The target was a PAS domain-containing protein.

Target sequence: MTDINLKGGKLSIEQLNTIFETIPVEFDFVDENDIIRWSSANRHRLFKRTDADLGKHVLEVHPGHSQNHVKQVLHDMHSGDRDSISIMIKHHGQPVNIAFYALRDDQNKYLGCVEVTQDVSKQQAKGSFWRNIMQVLHKK

Starting antibody Fv (heavy chain H:, light chain L:, each numbered sequentially): VH: DVHLQESGPGLVKPSQSLSLTCYVTGYSISRFQRLTWIRQFPGNKLEWMGYILLSGVLVYNPSLKNRISITRDTSKNQFFLKLNSVTAEDTASYYCAASLRYGGRFMDYWGQGTTLTVSS VL: QIVLTQSPAIMSASPGEKVTLTCSASSTDDLLRIYWYQQKPGSSPKLWIYSTSNLASGVPARFSGSGSGTSYSLTISSLEAEDGASYFCHQHNIYGATFGGGTKLEIK

The two are predicted to dock like this:
């Protein structure tokens, strides 16, 4: 049994893998050379990634017209002009948020970028639910 | 305190090369994400010339691409501009700048500028 | 290259007035962000606003930046005498960087 010491505590490798398998958020990590090094192994992925994608340049999995968009985002993160960007898209009729975050160490060295993808339909429904509840409570 | 200062010859003859040095104190140039050269013409128009990223990637203004070279020397904490085949139209004030993003804030440090005249 | 256009080249206003400076981009790619620089005579340009709407350190709260697409602005909510300067918009992307021609703001 091998534990990994993290800021904030420690986890076994099995616990860490199970967290990423279970949560409804997808992660794709590229290193400082824009090479795909890790993707979360979610049980149900919106955007499938396989072990064959490891070691590829991130532009190889973003072909066509989106490639220049990804190029510009990565350039901005390397140059320090951008720490993050988020876009909302429709994917099979559902609202999906895709965000990119630059990762920098305590010395401000660029470690890479993580892409975070989430179906936010449940979050949108919860917001409407609470709004409706507050309106009912206010009428009393 | 971060400080940048340009240094160069002040006067250059047409067809020669202009060479400028940016002296940086207060911070290592190896920690800036971007090191940039900019010039300002008589009449106050600003022109971005080019930059070098921490990775070594160079980006040049296409109008200068065949004449410009930007380099750095981290051991001296300096970076350099060379512009070949100058004409009177290259007469300008030249600025160096260094940029980084830290803690969500963008920081952009400029030198005081140095005037360079191209004249016979 | 994205061309940035600032008009007018010279603008006059009195202390206390609301002033809006504009910057138009020739194109946009949904990633465009505008940086603003303030320059007083005899000094180098200073970063004033970055990433369209963020004030640089030490910039008074009366300044704001906004815009999207191809239309951007710098606004001074109540002009002060010290705000007289030239203001330049700026952008950079993978194809390089450009500056607008500037607007000189003169205090009456």
């Amino acid at each position: 049994m091998t534990d990994i010491n993290l800021k904030g505590g420690k986890l076994s490798i099995e616990q860490l893998n199970t967290i990423f398998e279970t949560i409804p958020v997808e992660f794709d990590f590229v290193d400082e050379n824009d090479i795909i090094r890790w993707s979360s192994a979610n049980r149900h992925r919106l955007f499938k990634r396989t072990d064959a994608d490891l070691g590829k340049h991130v532009l190889e999995v973003h072909p066509g017209h989106s490639q220049n968009h990804v190029k510009q985002v990565l350039h901005d993160m390397h140059s320090g002009d951008r720490d993050s960007i988020s876009i909302m898209i429709k994917h099979h009729g559902q609202p999906v948020n895709i965000a990119f975050y630059a990762l920098r160490d305590d010395q401000n060295k660029y470690l890479g970028c993580v892409e975070v993808t989430q179906d936010v339909s449940k979050q949108q429904a919860k917001g409407s639910f609470w709004r409706n509840i507050m309106q009912v409570l206010h009428k009393k | 305190d971060v400080h940048l200062q340009e240094s160069g010859p002040g006067l250059v003859k047409p067809s020669q090369s202009l060479s400028l040095t940016c002296y940086v104190t207060g911070y290592s140039i190896s920690r800036f994400q971007r090191l940039t050269w900019i010039r300002q013409f008589p009449g106050n128009k600003l022109e971005w010339m080019g930059y070098i990223l921490l990775s070594g990637v160079l980006v040049y203004n296409p109008s200068l691409k065949n004449r410009i070279s930007i380099t750095r020397d981290t051991s001296k904490n300096q970076f350099f501009l060379k512009l070949n085949s100058v004409t009177a139209e290259d007469t300008a004030s030249y600025y160096c700048a260094a940029s980084l993003r830290y803690g969500g804030r963008f920081m952009d440090y400029w030198g005081q500028g140095t005037t360079l005249t191209v004249s016979s | 290259q994205i061309v940035l256009t600032q008009s007018p080249a010279i603008m006059s206003a009195s202390p206390g007035e609301k002033v809006t400076l504009t910057c138009s981009a020739s194109s946009t790619d949904d990633l465009l962000r505008i940086y603003w620089y303030q320059q007083k005579p005899g000094s180098s340009p200073k970063l004033w606003i970055y990433s369209t709407s963020n004030l640089a350190s030490g910039v008074p709260a009366r300044f704001s930046g906004s815009g999207s697409g191809t239309s951007y602005s710098l606004t001074i909510s109540s002009l002060e005498a010290e705000d007289g300067a030239s203001y330049f918009c700026h952008q950079h992307n993978i194809y390089g960087a450009t500056f607008g021609g500037g607007t000189k703001l003169e205090i009456k």

All structures and binding outcomes here were predicted by a model, and none was measured experimentally.

## L:Tyr35Gly

The swap L:Tyr35Gly sent computed binding sharply down from the starting design, which remained the baseline. This CDR-L1 tyrosine had only grazed target Asp81, yet the glycine variant could not be placed reliably on the target. So faint a contact hardly explained the loss, and the ring may also have supported neighboring binder residues.

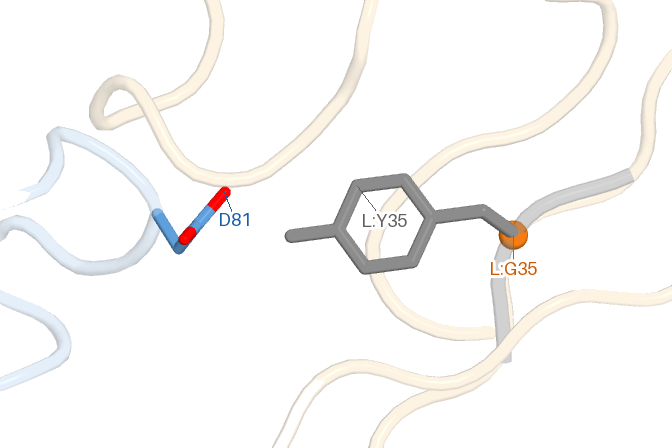
L:Tyr35Gly overlaid on the baseline pose, with the old side chain in gray, the new residue in orange and target Asp81 in blue. Throughout, dashed lines are the polar contacts of just the one model drawn; the discussion ignores those that don't recur across predictions.

## L:Tyr35Thr

L:Tyr35Thr ranked far lower than the baseline. Threonine retained a hydroxyl at the position near target Asp81, but the variant gave no dependable binding pose. Taken with glycine, this suggested that the site needed the bulk or reach of tyrosine.

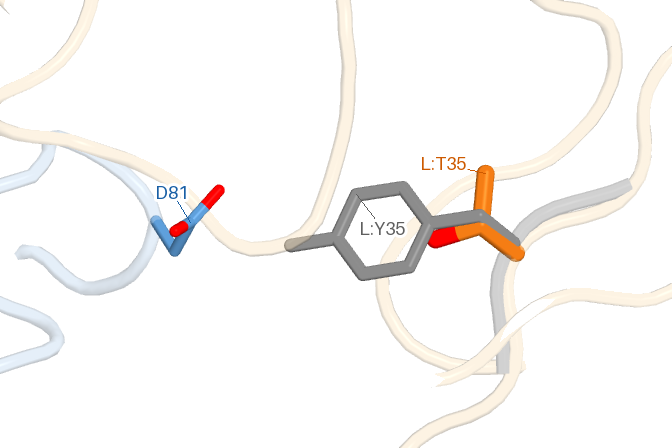
L:Tyr35Thr overlaid on the baseline pose, with target Asp81.

## H:Leu54Tyr

Predicted affinity rose with H:Leu54Tyr, and this variant became the baseline. The CDR-H2 leucine had made no consistent target contact, whereas tyrosine hydrogen-bonded to target His78 and lay against both His78 and Tyr110. A longer aromatic side chain with a polar tip probably suited these two rings. Elsewhere, L:Tyr95 gained a hydrogen bond to target Asn68.

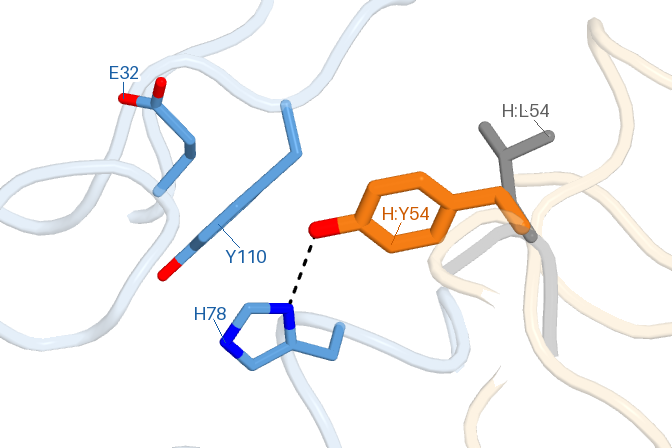
H:Leu54Tyr with target Glu32, His78 and Tyr110.

## H:Arg34Ser

With H:Arg34Ser, predicted binding was much weaker. The CDR-H1 arginine had formed a salt bridge with target Asp81, and the pose became uncertain without it. Serine is short and neutral, so it presumably could not replace that charge pairing.

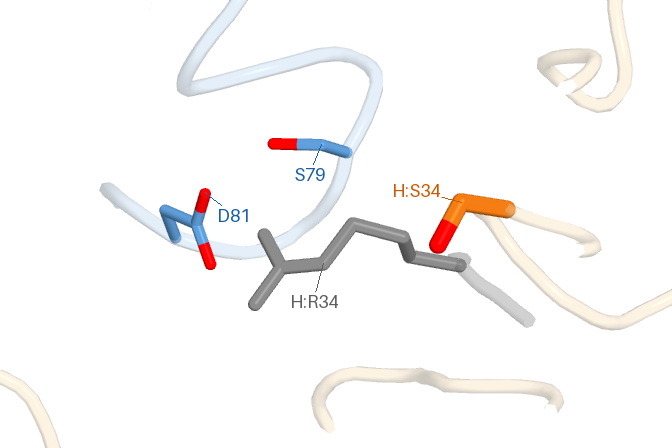
H:Arg34Ser with target Ser79 and Asp81.

## L:Asp29Asn

L:Asp29Asn left computed binding essentially unchanged and was not kept. In CDR-L1, the aspartate had brushed target His69, while asparagine made a similarly faint contact with target Gln72. The negative charge appeared to matter little here.

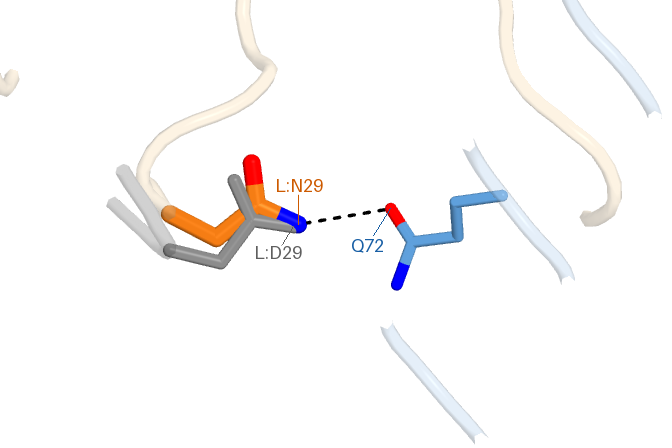
L:Asp29Asn with target Gln72.

## L:Asn93His

Predicted affinity fell steeply with L:Asn93His. The CDR-L3 asparagine had made only marginal contact with target Gln72, and the histidine variant had no well-defined placement. The contacts did not explain this result, although the larger ring may have disturbed the shape of the loop.

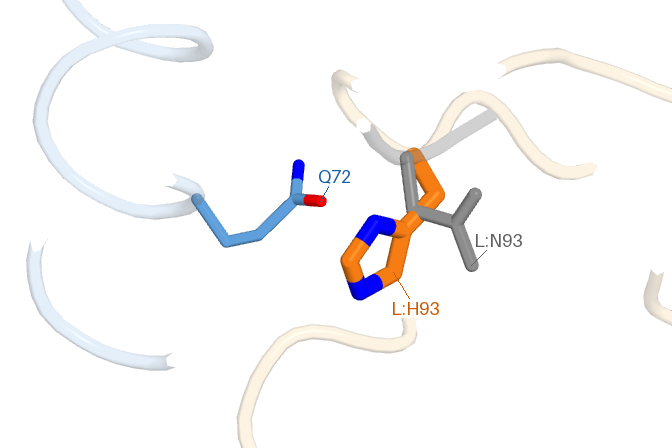
L:Asn93His overlaid on the baseline pose, with target Gln72.

## H:Phe106Asn

The H:Phe106Asn variant ranked far below the baseline. The CDR-H3 phenylalanine had rested against target Gly80 and Asp81, and no reliable complex emerged with asparagine. Glycine leaves the backbone accessible to a flat ring, and a small polar amide probably could not cover the same surface.

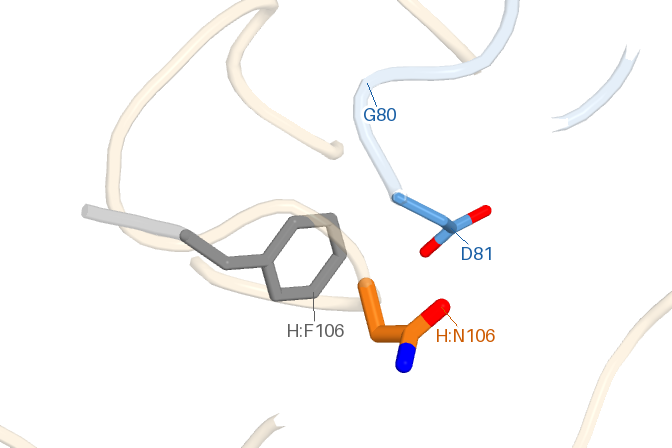
H:Phe106Asn overlaid on the baseline pose, with target Gly80 and Asp81.

## L:Ile94Asn

Computed binding went down markedly after the swap L:Ile94Asn. From CDR-L3, isoleucine had nestled against Lys71, Gln72 and His75 on a target helix, while asparagine left the binding pose in doubt. Although polar, those target residues offer methylene groups and a ring face, which likely suited a branched hydrophobic partner.

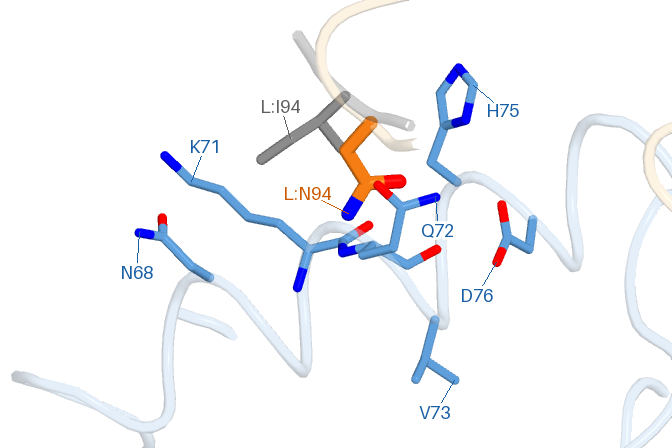
L:Ile94Asn overlaid on the baseline pose, with target residues including Lys71, Gln72 and His75.

## H:Tyr51Asn

H:Tyr51Asn made predicted binding far weaker. The CDR-H2 tyrosine had both hydrogen-bonded to target His75 and pressed against it, and the variant could not be positioned with confidence. Asparagine can also form hydrogen bonds, but it probably lacked the length and surface to engage this histidine.

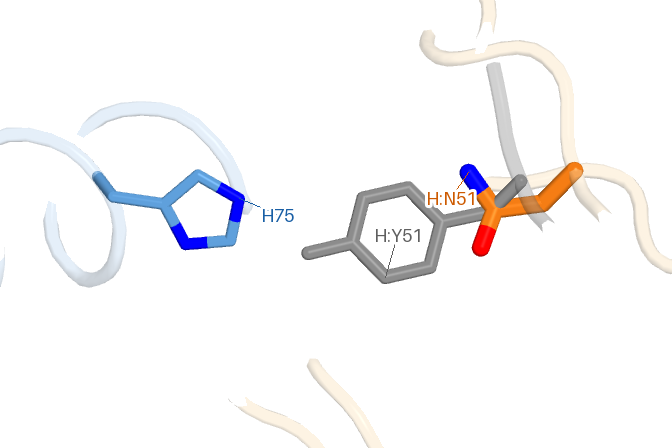
H:Tyr51Asn with target His75.

## L:Arg33Thr

L:Arg33Thr ranked about level with the baseline and was not carried forward. The CDR-L1 arginine had formed a salt bridge with target Asp76 and a hydrogen bond to the backbone of target Asp81, but it also lay against the like-charged target Arg82. Threonine only skimmed Arg82, and L:Asp29 gained a hydrogen bond to target Gln72. Relief of repulsion, together with that new bond, may have offset the lost interactions.

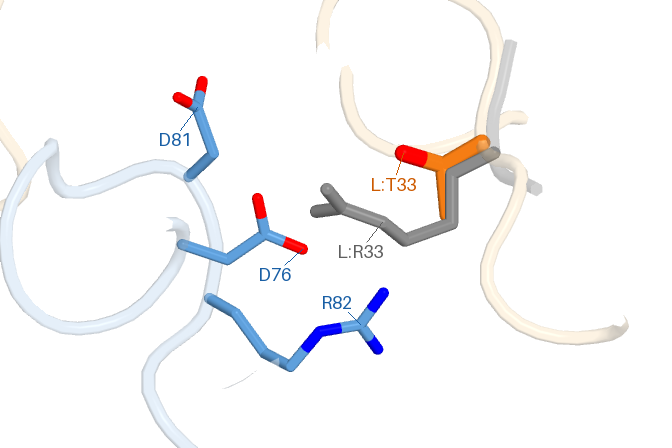
L:Arg33Thr with target Asp76, Asp81 and Arg82.

## L:Asp30Asn

Predicted affinity held roughly steady with L:Asp30Asn, so the baseline was retained. This CDR-L1 aspartate had lightly touched target His69, and asparagine had no persistent target contact. That light contact seemed to contribute little in this background.

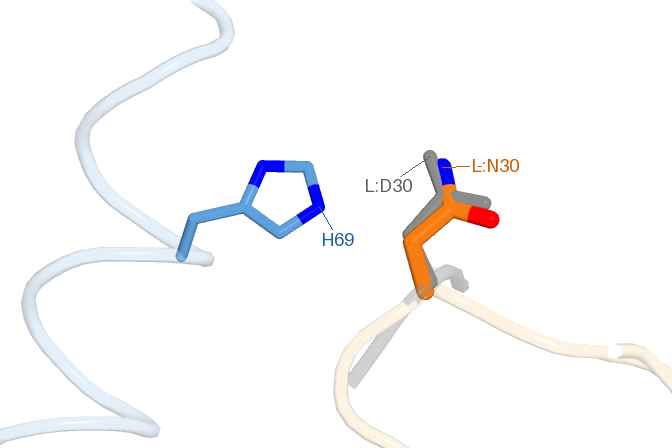
L:Asp30Asn with target His69.

## H:Ser55Asn

Computed binding went up with H:Ser55Asn, which joined H:Leu54Tyr in the baseline. The CDR-H2 serine had no stable contact with the target, while asparagine just reached target His78, the partner of neighboring H:Tyr54. The longer amide may have improved the local fit, but so slight a contact did not fully explain the gain.

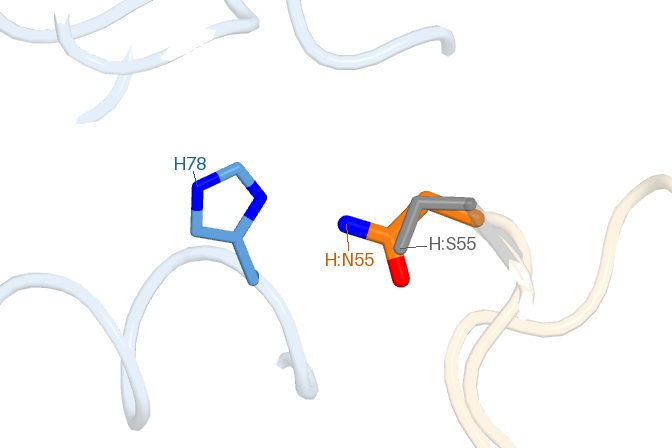
H:Ser55Asn with target His78.

## H:Tyr102Lys

The H:Tyr102Lys variant ranked higher and replaced the baseline. In CDR-H3, tyrosine had sat against target Asn108, which lysine scarcely reached, so the contacts did not account for the improvement. One possibility was a longer-range attraction between lysine and acidic target residues such as Asp106, although no salt bridge appeared.

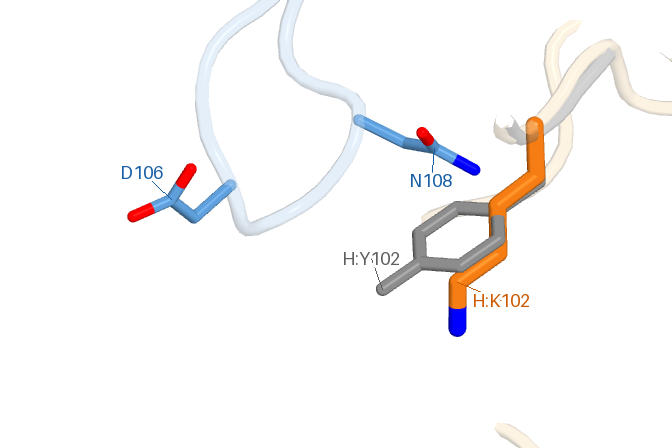
H:Tyr102Lys with target Asp106 and Asn108.

## H:Gln33Asn

Predicted binding was stronger with H:Gln33Asn, and the swap was kept. The CDR-H1 glutamine had lain against target Ser79 and Gly80 and hydrogen-bonded to the backbone of target Asn108. Asparagine preserved that packing, but bonded to the backbone of target His78 and the side chain of Asn108. The shorter amide apparently fitted better between these target segments. Elsewhere, H:Arg101 gained packing against target Arg104, while the backbone of L:Asp29 lost a hydrogen bond to target His69.

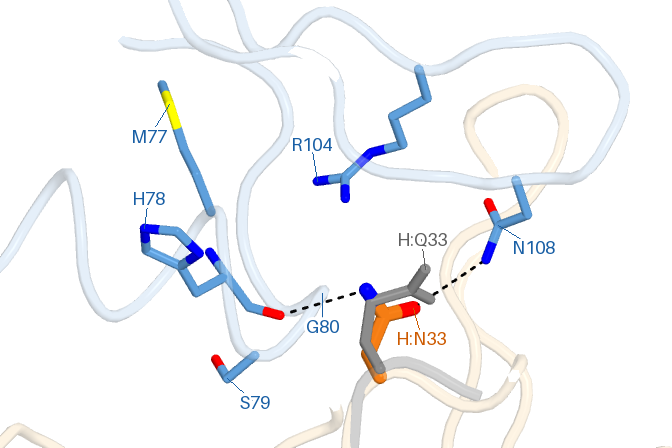
H:Gln33Asn with target residues including His78, Ser79, Gly80 and Asn108.

## Final design

The best design carried H:Gln33Asn/Leu54Tyr/Ser55Asn/Tyr102Lys with an unchanged light chain. It ranked far higher than the starting design, and its interface was predicted with confidence.

Final sequence: VH: DVHLQESGPGLVKPSQSLSLTCYVTGYSISRFNRLTWIRQFPGNKLEWMGYILYNGVLVYNPSLKNRISITRDTSKNQFFLKLNSVTAEDTASYYCAASLRKGGRFMDYWGQGTTLTVSS VL: QIVLTQSPAIMSASPGEKVTLTCSASSTDDLLRIYWYQQKPGSSPKLWIYSTSNLASGVPARFSGSGSGTSYSLTISSLEAEDGASYFCHQHNIYGATFGGGTKLEIK

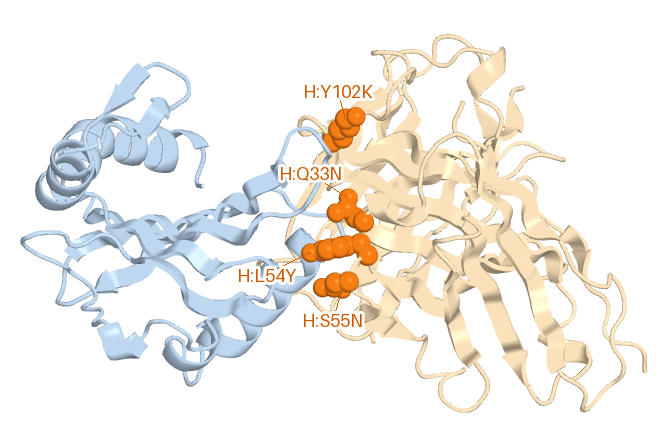
The final complex, with the target in pale blue, the binder in pale orange and the side chains that differ from the start as orange spheres.

## What the predictions favored

The predictions favored a binder that surrounded the target's Gly80 to Asp83 loop. In the final model, target Asp81 formed a salt bridge with H:Arg34 and hydrogen bonds with L:Tyr35 and L:His92, while H:Phe106 covered Gly80 and Asp81. The variants supported a long cationic side chain at H:34 and aromatic rings at H:106 and L:35. H:Arg101 also paired with target Asp83, but neither it nor L:His92 was varied.

Along the target's helical surface, the preferred residues were tyrosine at H:51 for His75, tyrosine at H:54 for His78 and Tyr110, and hydrophobic isoleucine at L:94 for Lys71, Gln72 and His75. Computed binding also benefited from asparagines at H:33 and H:55 and lysine at H:102, though the reasons for the latter two were unclear. Removing a single charge at L:29, L:30 or L:33 made little difference.

The predictions argued against histidine in place of L:Asn93, and against putting small or short polar residues in place of H:Arg34, H:Tyr51, H:Phe106, L:Ile94 or L:Tyr35, even though that last tyrosine had initially made little contact with the target.